Sequence changes in a minibinder against a Kuenenia stuttgartiensis protein

The target was the transposase IS200-like domain-containing protein from Kuenenia stuttgartiensis.

Target sequence: MFMSRIAHMVVPETSHHITQRGKRRLQTFLCDEDYEVYINLTFQWCRRWDIEICAYCLLPNHVHLIAVPPSENALSQAIGEAHRRYTRRVNFREGWRGRLW

Starting binder sequence: MEEARLRLEKKRIGDEDYYLLVIRLRDDDGELELEILFPAGELDRARVGVKPPNDGPAVFQPVLLASEDYPDLRFEF

Predicted starting complex, target first:
């Protein structure tokens, strides 16, 4: 499922499955630290938006999250910010430009 | 969330081995079951976590999923 389209189907206080693949068909996690940075950013921003993360599965080129948002827009706001910050970090280190997701 | 279970099942599709990770969550509102299929060679590159209800931040370390001797092993939180 392409995550950019999840926002119009969000039901508050209900578990949602969020999935996102890397845009370039390349690995989005290039080393062990990348996994830790990604999950820490995701928890940080989800906590800020009062989203409960119930489960996650991170694979080299895509992610699965199960989360419970309190409002219709919380997921898009929190996940979007986390992904944008993660992308900036990886792009800067690798000398890449553009979207990672 | 009242209950979370993880189950790992080995699958062979064509000439390739896969793992099917099944995450089952239950709460007052119902049950969610998520199935994630991935190549068997990616098992040591997967990071999985489940947050128990009412606890602090989830465990950041990978849950060990290599239960080849016990493919129906479940974790309850």
């Amino acid at each position: 499922m392409f995550m950019s389209r999840i926002a119009h189907m969000v039901v508050p206080e209900t578990s949602h499955h969020i999935t996102q693949r890397g845009k370039r068909r390349l690995q989005t996690f290039l080393c062990d630290e990348d996994y830790e940075v990604y999950i820490n950013l995701t928890f940080q921003w989800c906590r800020r938006w009062d989203i409960e993360i119930c489960a996650y599965c991170l694979l080299p080129n895509h992610v699965h999250l199960i989360a419970v948002p309190p409002s219709e827009n919380a997921l898009s706001q929190a996940i979007g910010e986390a992904h944008r910050r993660y992308t900036r970090r990886v792009n800067f280190r690798e000398g890449w430009r553009g979207r990672l997701w | 969330m009242e209950e979370a279970r993880l189950r790992l099942e080995k699958k062979r599709i064509g000439d390739e081995d896969y793992y099917l990770l099944v995450i089952r969550l239950r709460d007052d509102d119902g049950e969610l079951e998520l199935e994630i299929l991935f190549p068997a060679g990616e098992l040591d590159r997967a990071r999985v976590g489940v947050k128990p209800p009412n606890d602090g931040p989830a465990v950041f370390q990978p849950v060990l999923l290599a239960s080849e001797d016990y493919p129906d092993l479940r974790f309850e939180f």

All structures and effects of sequence changes described here were predicted computationally rather than measured.

Round 1 changed binder leucine 34 to methionine, lysine 51 to valine and phenylalanine 77 to leucine, and predicted affinity improved. In strand 3, Met34 kept the contacts with target His17 and Ile66 and added His64. In strand 4, Val51 retained a backbone hydrogen bond to target Cys54 and gained packing against Phe43, Ile53 and Cys54, a nonpolar patch suited to valine. Position 77 had no steady contact either way. No single replacement could be credited, and all three entered the parent sequence.

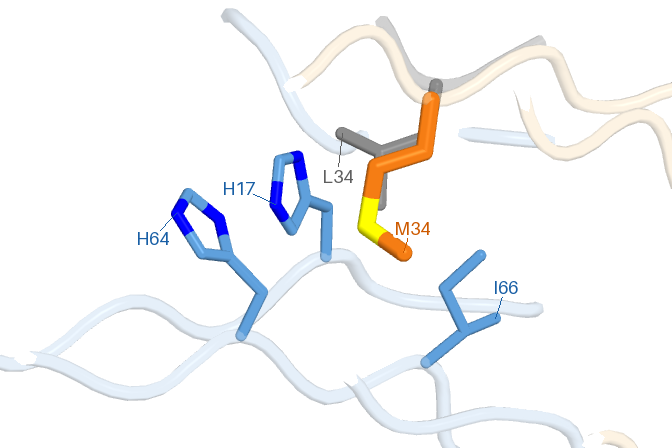
Leucine 34 to methionine is shown with the old side chain gray, the new one orange, and target His17, His64 and Ile66 blue. Dashes in these pictures mark polar contacts in a single prediction; a bond that most other predictions lack is treated as absent in the text.

In round 2, the glycine 49 to alanine form of the binder was predicted to grip the target less tightly. This strand 4 residue kept its backbone hydrogen bond to target Tyr56 and now also packed against it, so the contacts did not explain the loss. Glycine stayed.

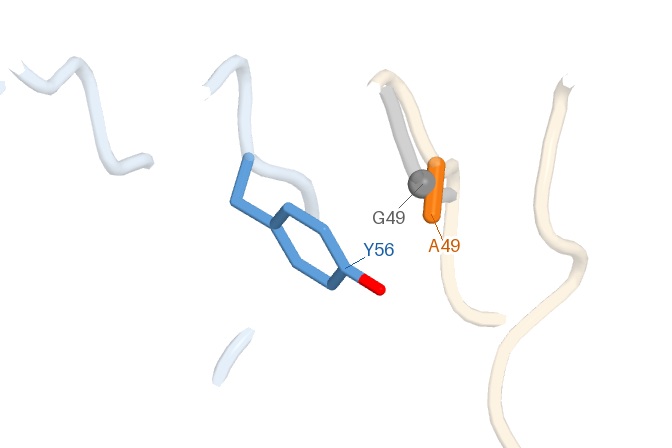
Glycine 49 to alanine is shown beside target Tyr56.

When binder valine 48 to alanine was modeled in round 3, the complex was destabilized. The smaller strand 4 side chain still touched target Cys57, but binder Met34 lost its contact with target His64. Valine's bulk may have supported the surrounding packing, and it was retained.

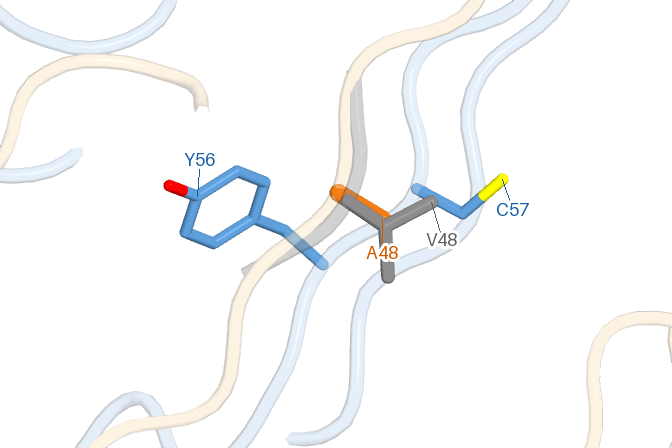
Valine 48 to alanine is shown with target Tyr56 and Cys57.

Round 4, binder phenylalanine 38 to methionine in strand 3, was a probable impairment. Both side chains lay against target Leu59, but binder Glu42 lost target Pro60, and binder Arg45 lost its hydrogen bond to the backbone of target Phe29. The rigid ring may have helped position that binder loop. The replacement was dropped.

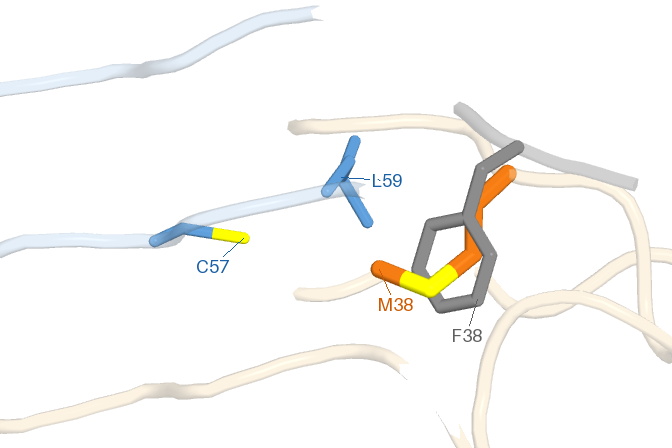
Phenylalanine 38 to methionine appears with target Cys57 and Leu59.

In round 5, changing binder leucine 25 to alanine, leucine 32 to arginine and glycine 49 to alanine compromised predicted affinity. Both leucines had rested on target Ile66, which a shortened or charged side chain would probably cover poorly, and Ala49 had already been unfavorable alone. The variant could not be placed reliably on the target and was discarded.

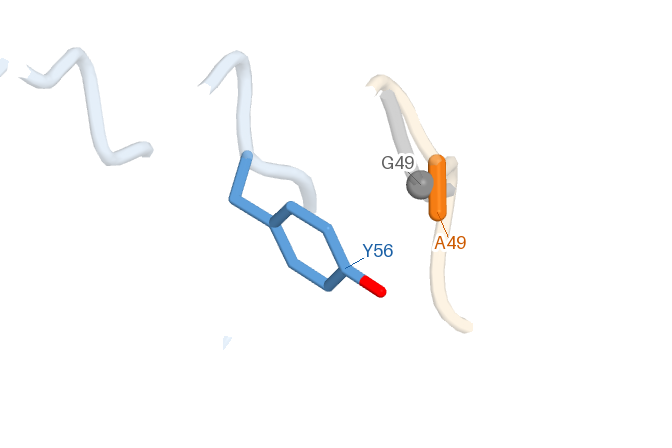
Glycine 49 to alanine appears next to target Tyr56.

Introduced into the binder in round 6, leucine 25 to phenylalanine, alanine 46 to glycine and proline 57 to glutamate gave much lower predicted affinity. Leu25 in strand 2 had contacted target Ile66. Of the two loop residues, Ala46 had only grazed target Leu58 and Leu59, and Pro57 had no steady partner. Without a dependable bound structure the cause remained unclear, and the parent sequence stood.

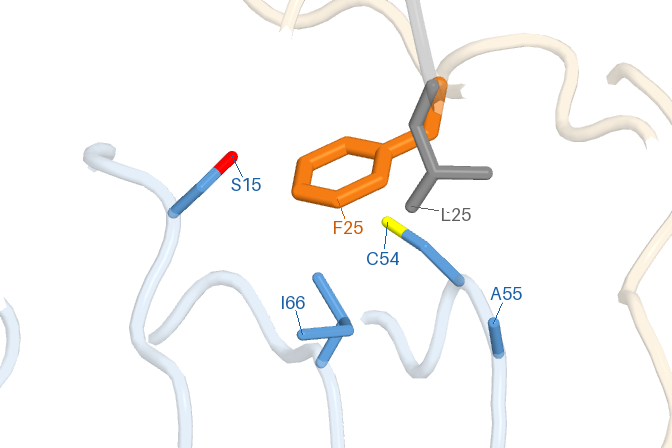
Leucine 25 to phenylalanine is shown with target Ser15, Cys54, Ala55 and Ile66.

The leucine 32 to tryptophan form of the binder, in round 7, was expected to hold the target less tightly. Leucine had packed from strand 3 onto target Ile66, whereas the variant's placement was uncertain. The large indole ring may not have fitted there, and it was not kept.

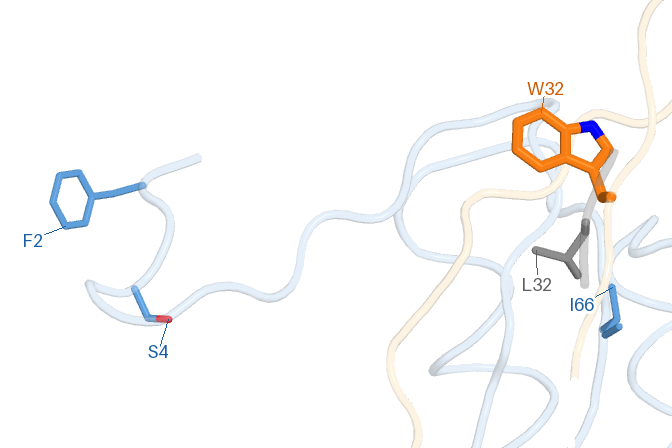
Leucine 32 to tryptophan is drawn with target Phe2, Ser4 and Ile66.

When binder glycine 30 to tryptophan was modeled in round 8, the complex was greatly stabilized. Glycine had made no steady contact from this strand 3 position. Tryptophan reached target Ser15, Cys54 and Val68, and binder Leu32 also gained contact with target Ser15. The broad ring probably buried surface that had been left uncovered. Trp30 joined the parent sequence.

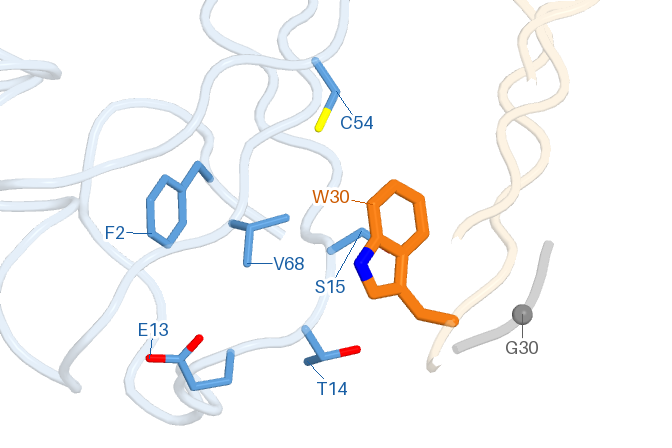
Glycine 30 to tryptophan is shown among target residues including Thr14, Ser15, Cys54 and Val68.

Round 9 combined binder tryptophan 30 to glycine, leucine 32 to isoleucine and methionine 34 to leucine, a large predicted impairment. The tryptophan contacts vanished, Ile32 lost target Ile66 and only brushed Ser15, and Leu34 no longer reached target His64. Round 8 suggested that removing the ring mattered, although the three effects were not separated here. None was carried forward.

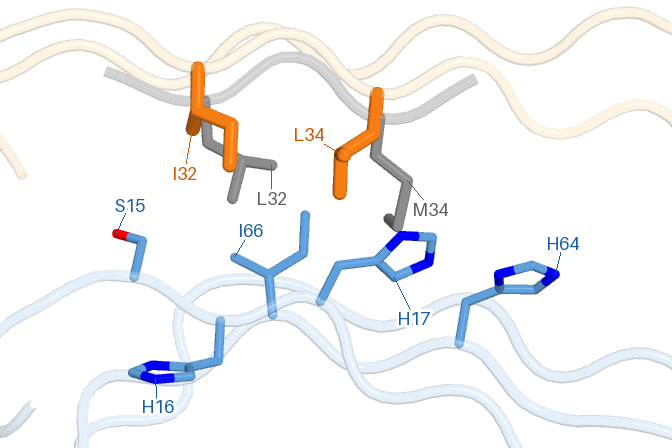
Methionine 34 to leucine and leucine 32 to isoleucine appear with target Ser15, His16, His17, His64 and Ile66.

In round 10, the binder replacement isoleucine 36 to aspartate severely compromised predicted affinity. Isoleucine had sat against target Cys57 and His64, and the variant had no reliable binding arrangement. Burying a carboxylate is costly, and aspartate favors strands less than isoleucine does, so either property could have contributed. Isoleucine stayed.

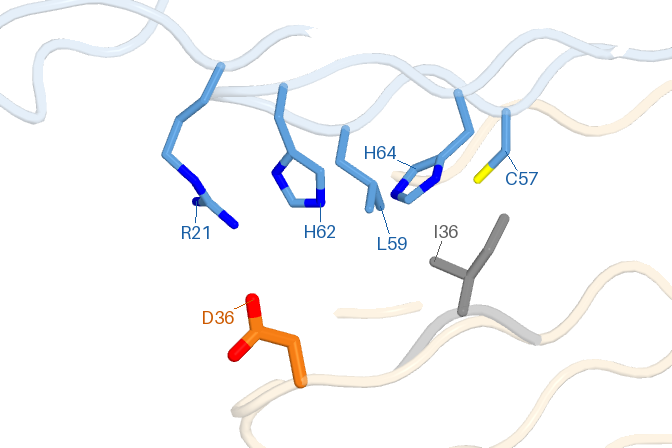
Isoleucine 36 to aspartate is laid onto the earlier design's pose, with target Arg21, Cys57, Leu59, His62 and His64.

Introduced together in round 11, binder leucine 32 to proline, arginine 45 to leucine and arginine 47 to histidine gave far weaker predicted binding. Arg45 had hydrogen bonded to target Gln27 and the Phe29 backbone, while Arg47 had formed a salt bridge with target Asp32. The new side chains were unlikely to reproduce these bonds, and proline may have distorted strand 3 where leucine had met target Ser15 and Ile66. No trustworthy complex emerged to distinguish these causes, and the set was dropped.

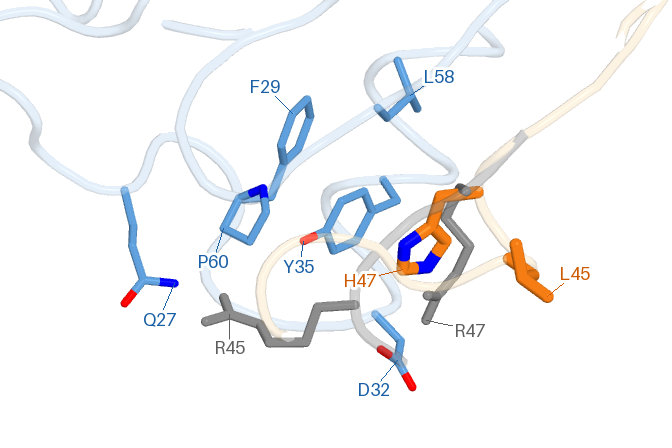
Arginine 47 to histidine and arginine 45 to leucine appear with target Gln27, Phe29, Asp32, Tyr35, Leu58 and Pro60.

In round 12, the binder carrying tryptophan 30 to glycine, methionine 34 to leucine and valine 51 to lysine was predicted to grip far less tightly. These reversions removed all the tryptophan contacts, methionine's reach to target His64, and valine's packing against target Phe43, Ile53 and Cys54. Binder Leu25, Leu32 and Arg45 also lost contacts, and a new one between binder Phe60 and target Tyr56 evidently did not compensate. The parent sequence was unchanged.

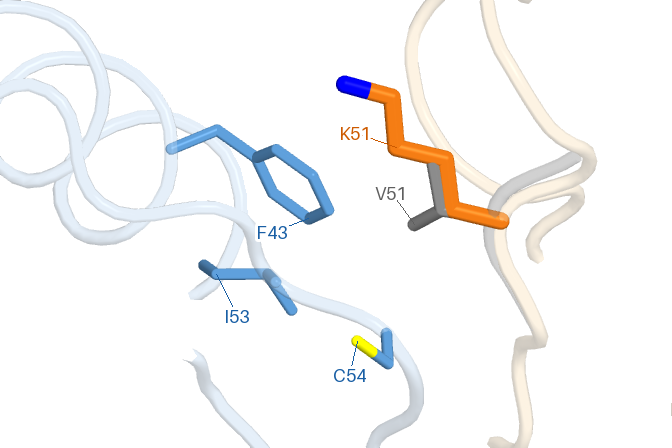
Valine 51 to lysine is shown with target Phe43, Ile53 and Cys54.

When binder valine 50 to lysine was modeled in round 13, the complex was strongly destabilized. Valine had only skimmed target Cys54 and Ala55, and the variant's position was uncertain, so contacts explained little. A long charged side chain may have disturbed strand 4 between binder Gly49 and Val51, both of which bonded to the target backbone. Valine was retained.

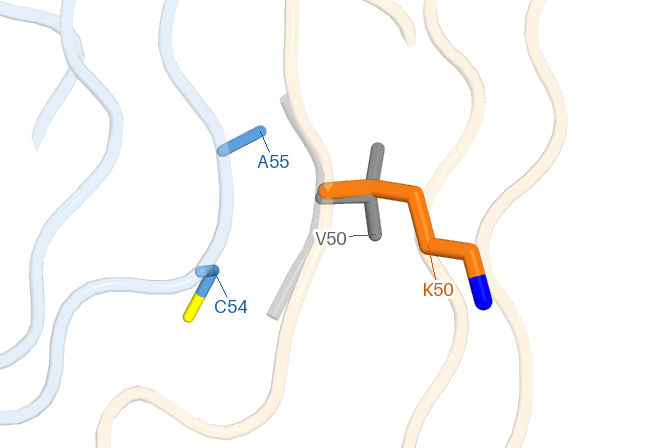
Valine 50 to lysine is drawn beside target Cys54 and Ala55.

Round 14, binder glycine 49 to glutamine, valine 51 to phenylalanine and valine 63 to proline, was a probable wash. The backbone hydrogen bonds at positions 49 and 51 survived. Gln49 added packing against target Tyr56, Phe51 exchanged target Ile53 for Tyr56, and loop position 63 still had no steady contact. Tolerance of glutamine in this combination argued against simple crowding as the trouble with Ala49. The parent sequence stood.

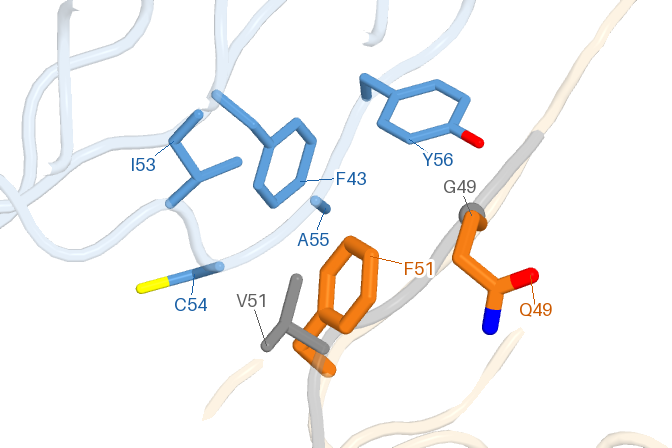
Valine 51 to phenylalanine and glycine 49 to glutamine appear with target Phe43 and Ile53 through Tyr56.

In round 15, the binder replacement leucine 32 to isoleucine boosted predicted affinity. Isoleucine kept target Ser15 and Ile66 and added His16 and His17, while binder Trp30 gained target Thr14. Its branching near the backbone probably suited both the strand and this surface. The same residue had made little contact in round 9, suggesting that its fit depended on binder Trp30, Met34 or both. Ile32 was carried forward.

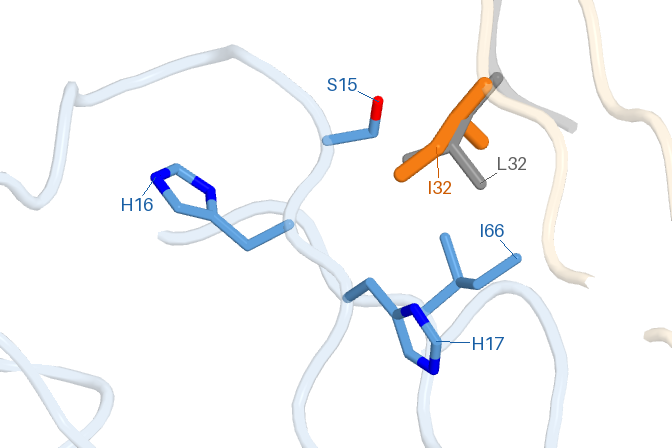
Leucine 32 to isoleucine is shown with target Ser15, His16, His17 and Ile66.

Introduced into the binder in round 16, glutamate 2 to arginine, isoleucine 36 to valine and alanine 46 to valine improved predicted affinity. The charge reversal gave loop position 2, previously without a steady partner, a salt bridge to target Glu52. Val36 kept target Cys57 and His64 and added Leu59, against which Val46 now packed more fully than alanine had. Binder Ile23 gained target Ala55, while binder Val48 lost target Cys57. All three replacements entered the parent sequence, their separate contributions unknown.

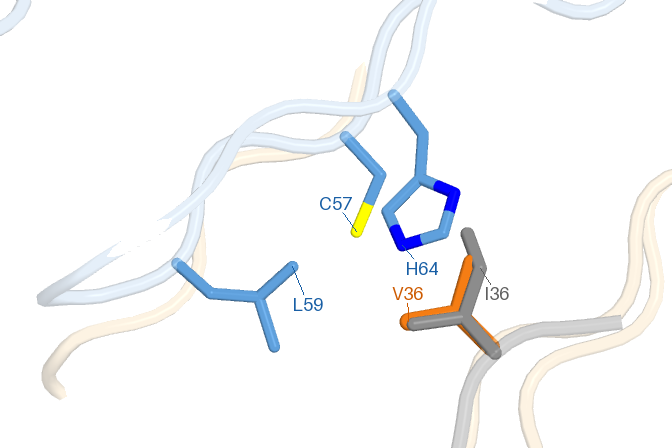
Isoleucine 36 to valine appears with target Cys57, Leu59 and His64.

In round 17, the binder with phenylalanine 38 to leucine, glutamate 42 to lysine and arginine 47 to tyrosine was expected to grip less tightly. Leu38 still touched target Leu59, but Lys42 lost target Pro60. Tyr47 preserved the packing against target Tyr35 and Leu58 and the backbone bond, yet, being uncharged, gave up the salt bridge to target Asp32. Binder Ile23, Trp30 and Arg45 also shed contacts. The set was discarded.

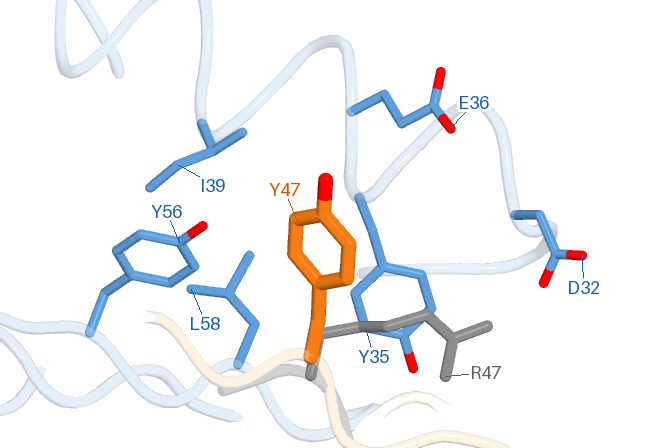
Arginine 47 to tyrosine is shown among target residues including Asp32, Tyr35 and Leu58.

When binder phenylalanine 38 to leucine was modeled alone in round 18, the complex was destabilized. Its contact with target Leu59 persisted, but binder Ile23, Glu42 and Val46 lost target Ala55, Pro60 and Leu59, respectively. As with methionine, the losses fell elsewhere, suggesting that the aromatic ring braced its surroundings. Phenylalanine stayed.

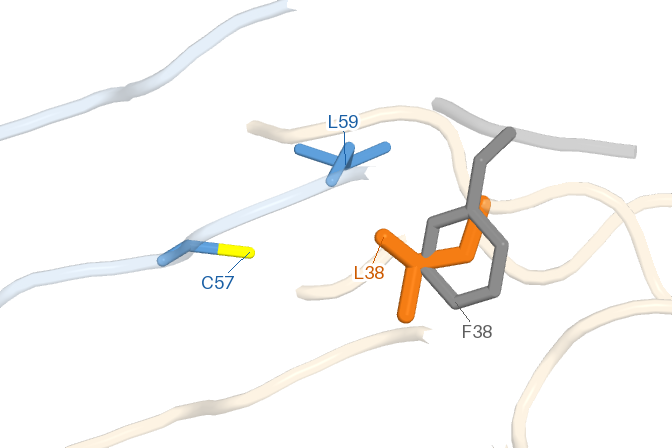
Phenylalanine 38 to leucine is drawn with target Cys57 and Leu59.

The best design came from round 16 and was predicted to bind far better than the start, with a confidently modeled interface. Its new residues were Arg2, Trp30, Ile32, Met34, Val36, Val46, Val51 and Leu77.

Final binder sequence: MREARLRLEKKRIGDEDYYLLVIRLRDDDWEIEMEVLFPAGELDRVRVGVVPPNDGPAVFQPVLLASEDYPDLRFEL

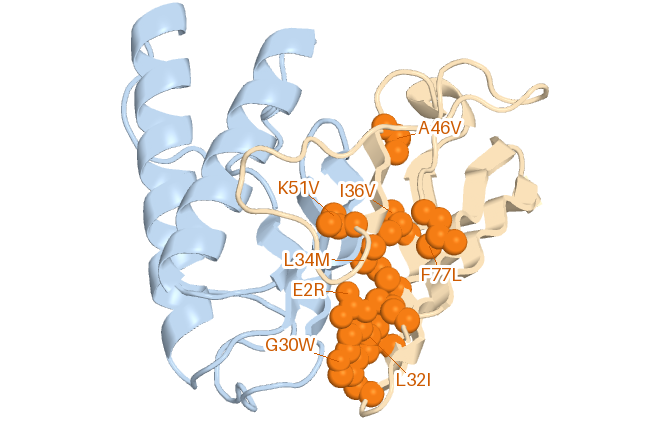
The whole final complex is shown with the target pale blue, the binder pale orange and side chains that differ from the start as orange spheres.

Overall, the predictions favored a nonpolar face along binder strand 3: tryptophan at 30 over target Ser15, Cys54 and Val68, isoleucine at 32 and methionine at 34 over target His17 and Ile66, a branched aliphatic residue at 36, and phenylalanine at 38 against target Leu59. They favored pairing of binder strand 4 with the backbone of target Cys54, Tyr56 and Leu58, with valines at binder positions 48 and 50, glycine rather than alanine at 49, and a nonpolar residue at 51. In the preferred design, binder arginines at 2, 45 and 47 met target Glu52, Gln27 and Asp32, although none was tested alone. The predictions disfavored aspartate at 36, lysine at 50, tryptophan at 32, alanine at 48, and loss of the rings at 30 and 38.